Sequence replacements in a minibinder against cytidine deaminase

The target is cytidine deaminase from a Deltaproteobacteria bacterium.

Target sequence: MKKIHQILFEHSKAVIQNSYSPYSRIRVGSTVITKEGVIFAGCNVENSSYGATICAERVALTKAISEGFRDFVAIGILSDRFEYIPPCGICRQFIEELSPKIDVYLFDSKGNYKKYKINRLLPYGFKIGD

Starting 90-residue minibinder: GDEEKLKEAREDLEELMEFFEIDSPEKLRRVFRNIFTDPETMTYIYRALKEIYEENKDEKSKEFLEEFKELLKEYLKKRGIDVEEVFKKV

This is the structural model for those sequences.
């Protein structure tokens, strides 16, 4: 049967094939699930100006936002190079802004996972109006 | 085997209902229509809901069972799968 982590892993594994990563040669796939159970997957899109790179997590989330979804319950991250790769600081802030209670699943190549709440990955995150 | 798949489906059903905070048949339909996309898996989920109803015999579990039954029927009809044949096997 399918558990949440298997859904995240399978979609992330599928999307990683589309990565544009000519500079690092590191492919990352990420999958977000909305509160309604709708699934969005994204892969990293590198740029030679590294600050312009868009991480897989932000691709998945921006796709979901662009389709009108606002509530997210889980996000998974898979790399073809590193096991249990955590989101970078920019992506941690991005995820926390949009979904402060989201479960973050970090995968190895076999679909084993480590699970965190986003606030464990970005304690004291930036918020306007605090 | 079949018994192992049913046990796994029941565990998955309970985890999904807790995870998505499914507390009504309407919410069950809205979430599960997006999560389940194959008739074999959905049939095992139906059987798991049936077990829960038979154990609890309350109105809430009956409502979940009936709502998912309708969702599965709609799915089978859209795919041209014989609804009666599937439900004979469950």

All structures and judgments about binding given here come from prediction, and none has been measured.

Round 1 applies F20→I + T41→F, in binder helices 1 and 3. The starting design cannot be placed reliably on the target, so neither original residue has assignable contacts. The variant ranks worse. Its placement is also uncertain, and the effects of the two replacements cannot be separated.

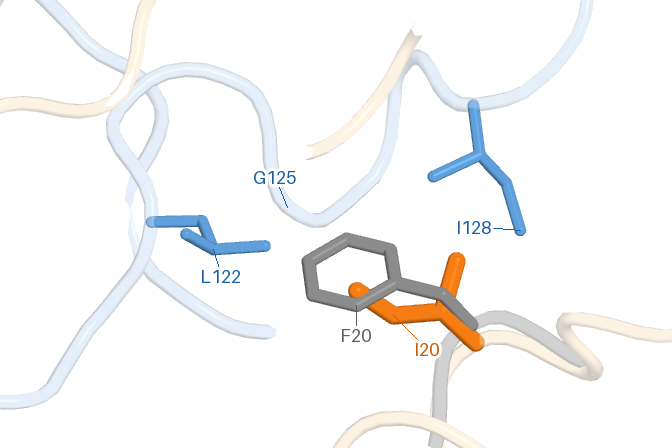
F20→I near target L122, G125 and I128, with the old binder laid onto the new pose (old side chain gray, new one orange, target residues blue). The close-ups each come from a single predicted structure, whose polar contacts are dashed; the text goes by what most predictions agree on, which may be fewer bonds.

Round 2 tries F20→Y alone on the starting design, adding a hydroxyl to the ring. The replacement is predicted to diminish binding. No dependable pose emerges, so a dislike of polarity at this position is only a tentative inference.

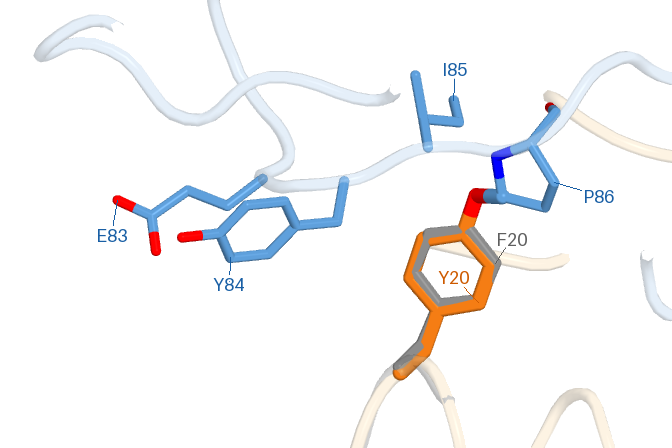
F20→Y near target E83, Y84, I85 and P86, with the old binder superimposed on the new pose.

Round 3 makes K5→L + N34→Y, exchanging polar residues of unknown contacts in helices 1 and 2 for more hydrophobic ones. The pair ranks worse than the starting design, and there is no trustworthy interface to explain why.

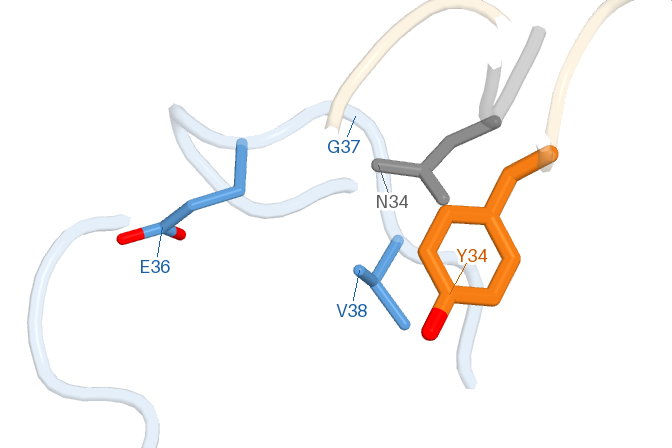
N34→Y with target E36, G37 and V38.

Round 4 combines A9→Q + F20→L in helix 1, where contacts are still undefined. Predicted binding diminishes, and the pose stays unresolved. All three variants lacking binder F20 have now fared worse, which hints that phenylalanine is useful there, although only tyrosine is tested alone.

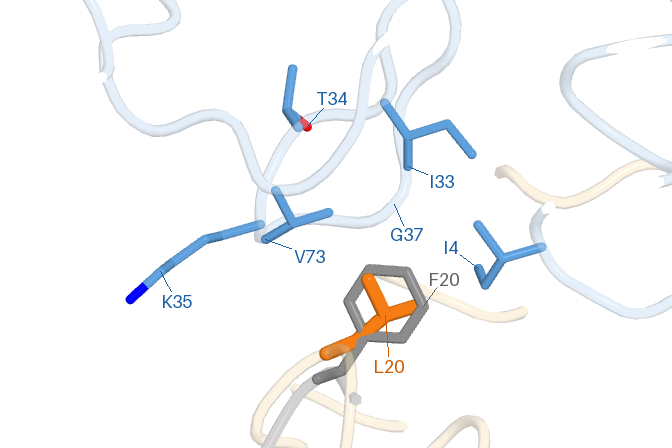
F20→L with target I4, I33, T34, K35, G37 and V73.

Round 5 introduces D12→F, trading a helix 1 carboxylate with no assigned partner for a large aromatic ring. This design ranks worse. It too lacks a reliable placement, so removing the charge at this position does not appear sufficient in itself.

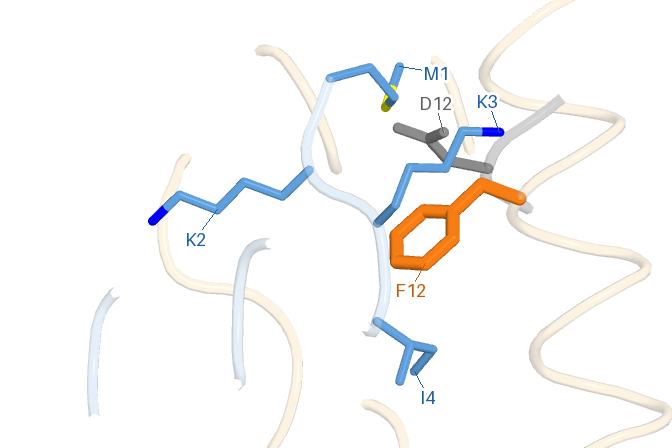
D12→F with target M1, K2, K3 and I4.

Round 6 uses K5→S to shorten and neutralize a helix 1 side chain whose contacts are likewise unknown. Binding is predicted to diminish, for no identifiable structural reason, and the starting design remains the running best.

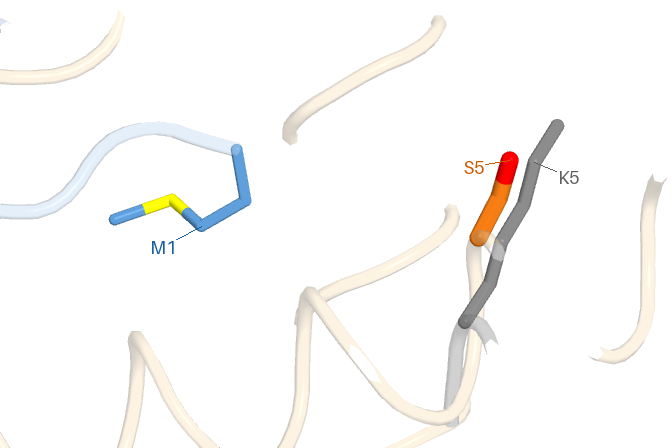
K5→S beside target M1.

Round 7 makes D12→V + T41→D, removing an acid from helix 1 and adding one to helix 3, at positions with no established contacts. The design ranks far better and becomes the running best, with both replacements carried forward. The binder now adopts a defined pose, in which V12 rests against target M1 and K2, and D41 against target M1. Valine plausibly gives these first residues of the target a compact nonpolar surface, where aspartate may be too polar and phenylalanine too bulky. The replacements arrive together, however, so this round credits neither alone.

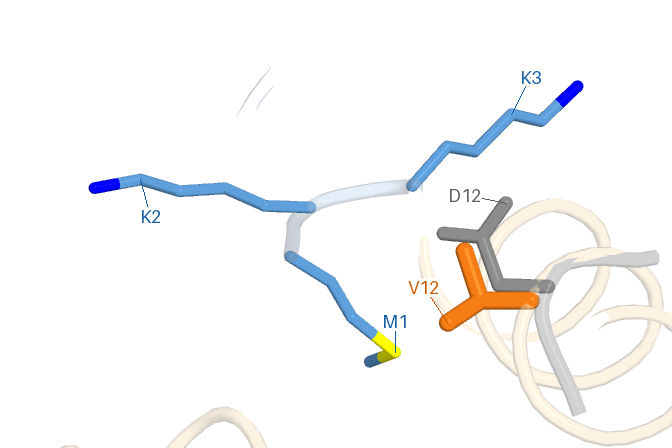
D12→V with target M1, K2 and K3.

Round 8 tests F19→L in helix 1, where the phenylalanine lies against target I4, V73 and A74. The modelled interface improves, and L19 joins the running best. Leucine keeps target I4 and V73 but gives up A74. Elsewhere, packing is lost between binder V12 and target K2, binder E15 and target K3, and binder I35 and target I7. The smaller aliphatic side chain may fit this hydrophobic patch more comfortably, although the contacts themselves do not explain the gain.

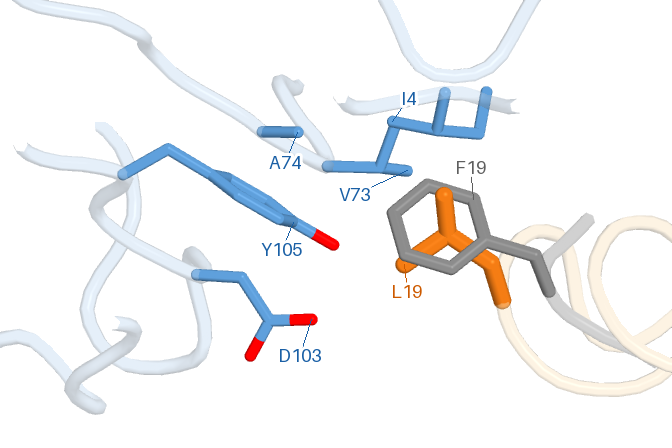
F19→L with target I4, V73, A74, D103 and Y105.

Round 9 makes R30→K in helix 2, where the arginine packs against target E36. The ranking is essentially unchanged, and the running best keeps arginine. Lysine only grazes target E36, which suggests that close packing by a basic residue here contributes little.

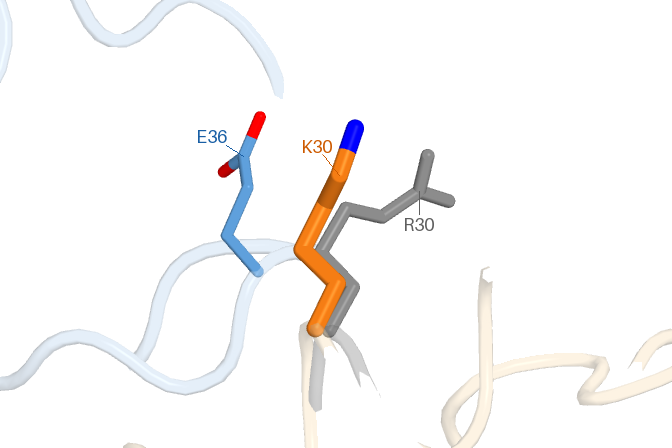
R30→K beside target E36.

Round 10 applies D41→V to the helix 3 aspartate that contacts target M1. The modelled interface deteriorates sharply. Valine still touches that methionine, as binder E8 now does, while binder R30 loses contact with target E36. Because this is a single replacement, it shows that aspartate is strongly preferred to valine here in the predictions. The carboxylate may complement the positively charged start of the target chain, or a β-branched residue may suit this part of helix 3 poorly; the contacts establish neither explanation.

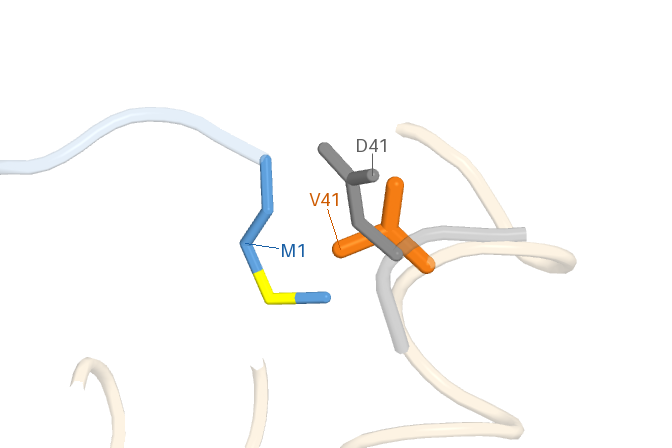
D41→V beside target M1.

Round 11 combines Y44→L + I45→Q in helix 3. Binder Y44 only brushes target M1, whereas I45 packs against it. The variant ranks far worse. Both new residues make just marginal contact with the methionine, and the salt bridge from binder E11 to target K3 disappears. Loss of the isoleucine's hydrophobic support is a likely cause, although the replacement at position 44 may contribute.

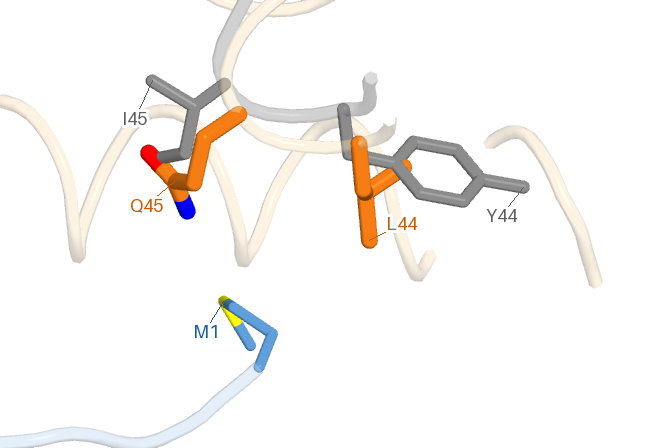
Y44→L + I45→Q beside target M1.

Round 12 introduces E15→K + L16→Y in helix 1. Both original residues pack against target I4, and the glutamate also hydrogen-bonds to its backbone. The pair is predicted to diminish binding. K15 finds no stable partner, while Y16 retains target I4 and forms a hydrogen bond to the backbone of target K2. Binder I35 regains target I7, but the salt bridge from binder E11 is lost, as is the packing of binder R30 and N34 against target E36 and V38, respectively. A lysine side chain cannot accept a hydrogen bond as glutamate does, and the larger tyrosine may shift the binder; either could account for the decline.

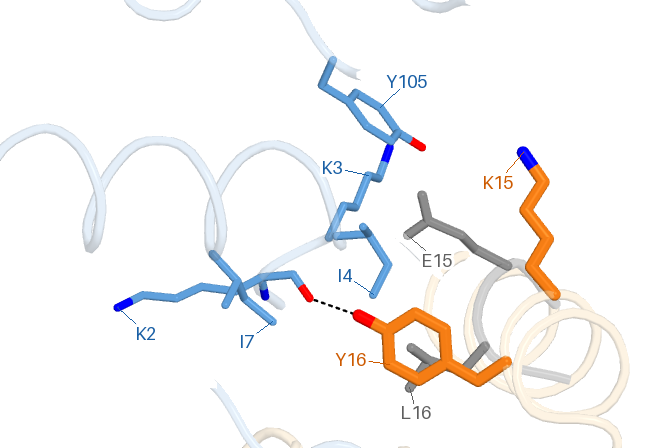
E15→K + L16→Y with target K2, K3, I4, I7 and Y105.

Round 13 makes D41→T + I81→L, restoring the original threonine where aspartate touches target M1 and altering a loop residue with no persistent target contact. The result ranks worse than the running best. T41 still meets target M1, and binder E8 and Y44 now pack there too, while L81 stays out of the interface. Together with round 10, this suggests that aspartate offers something the neutral, β-branched side chains do not, though an indirect effect of L81 cannot be excluded.

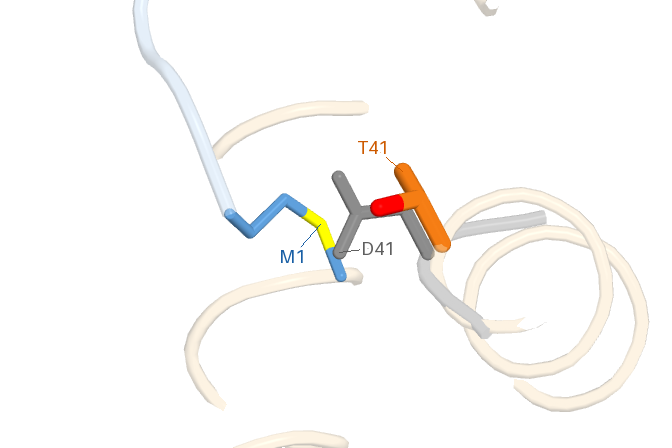
D41→T beside target M1.

Round 14 tests R30→E + I52→Y. The arginine lies against target E36, and the helix 3 isoleucine has no lasting contact with the target. The combination is predicted to boost binding, and both replacements enter the running best. E30 still packs against target E36, despite bringing two negative charges close, and Y52 does not engage the target. Binder K27 gains a hydrogen bond to the backbone of target K35. That bond may outweigh the repulsion, or the tyrosine may act through the binder's own fold, but neither replacement is tested alone.

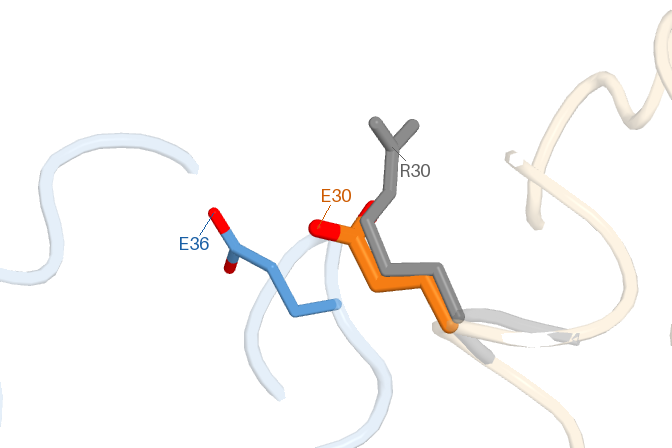
R30→E beside target E36.

Round 15 applies K5→E + I45→F. The lysine scarcely reaches target M1, while the isoleucine sits against it. Predicted binding diminishes greatly. E5 remains peripheral and F45 keeps the methionine contact, but binder A9 loses target M1, binder E11 loses its salt bridge to target K3, and binder E15 loses its hydrogen bond to target I4. New packing of binder E8 against target K3 and a salt bridge from binder E21 to target K35 do not compensate. The larger ring may displace the target's N-terminal segment from its seat along helix 1.

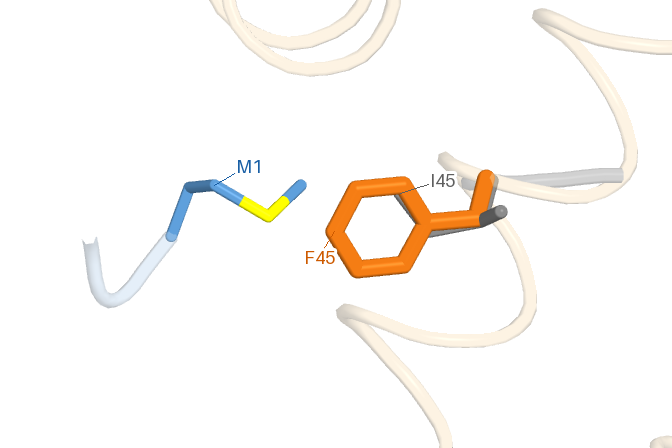
I45→F beside target M1.

Round 16 pairs K5→E + L72→F, changing the same lysine at the fringe of target M1 and a helix 4 leucine outside the interface. The modelled interface deteriorates. E5 hardly touches the methionine and F72 has no regular target partner, so the contacts offer no explanation. Since K5→E is shared with round 15, the steeper decline there points toward I45→F, without isolating it.

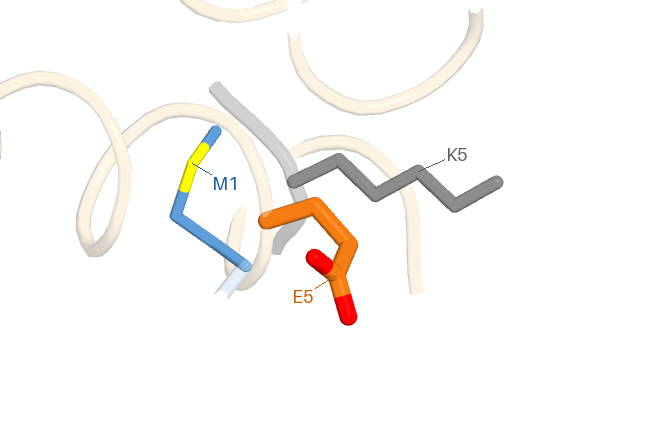
K5→E beside target M1.

The best design overall is that of round 14, which carries D12→V + F19→L + R30→E + T41→D + I52→Y. It ranks far better than the starting design, and its interface is predicted with confidence.

Final sequence: GDEEKLKEAREVLEELMELFEIDSPEKLREVFRNIFTDPEDMTYIYRALKEYYEENKDEKSKEFLEEFKELLKEYLKKRGIDVEEVFKKV

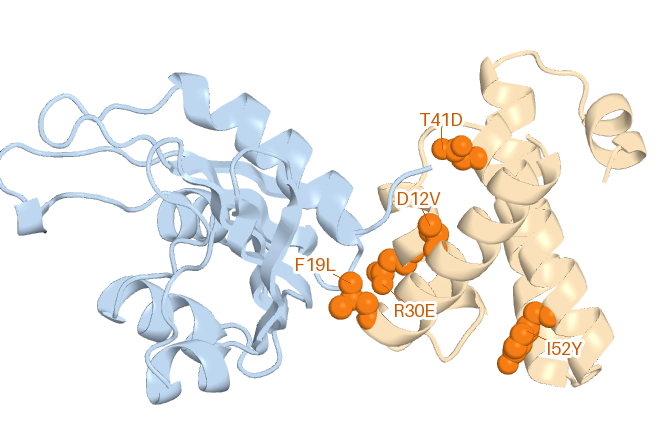
The final complex, with the target pale blue, the binder pale orange and the side chains that differ from the start shown as orange spheres.

The predictions favor a binder that cradles the target's N-terminal segment and covers the adjacent hydrophobic patch. Binder E8, A9, V12, D41 and I45 surround target M1, and the favored combination is a compact nonpolar residue at 12, aspartate at 41 and an aliphatic residue at 45. Glutamates at binder positions 11 and 15 supply a salt bridge to target K3 and a hydrogen bond to the backbone of target I4. Hydrophobic binder residues 16, 19 and 20 cover target I4, with the latter two also reaching target V73; leucine is preferred at 19 and, more tentatively, phenylalanine at 20. In helix 2, binder K27 and N34 hydrogen-bond to the backbone of target K35 and E36, while binder E30, V31 and I35 add packing. Position 30 need not be positive, despite its acidic neighbor.

The predictions disfavor valine at binder position 41 and, on the evidence of paired replacements, threonine at 41, glutamine or phenylalanine at 45, glutamate at 5, and lysine at 15 with tyrosine at 16. Every variant that loses the salt bridge to target K3 ranks worse, even when new contacts appear, so preserving the fit around the target's first residues is favored over adding bulk or contacts elsewhere.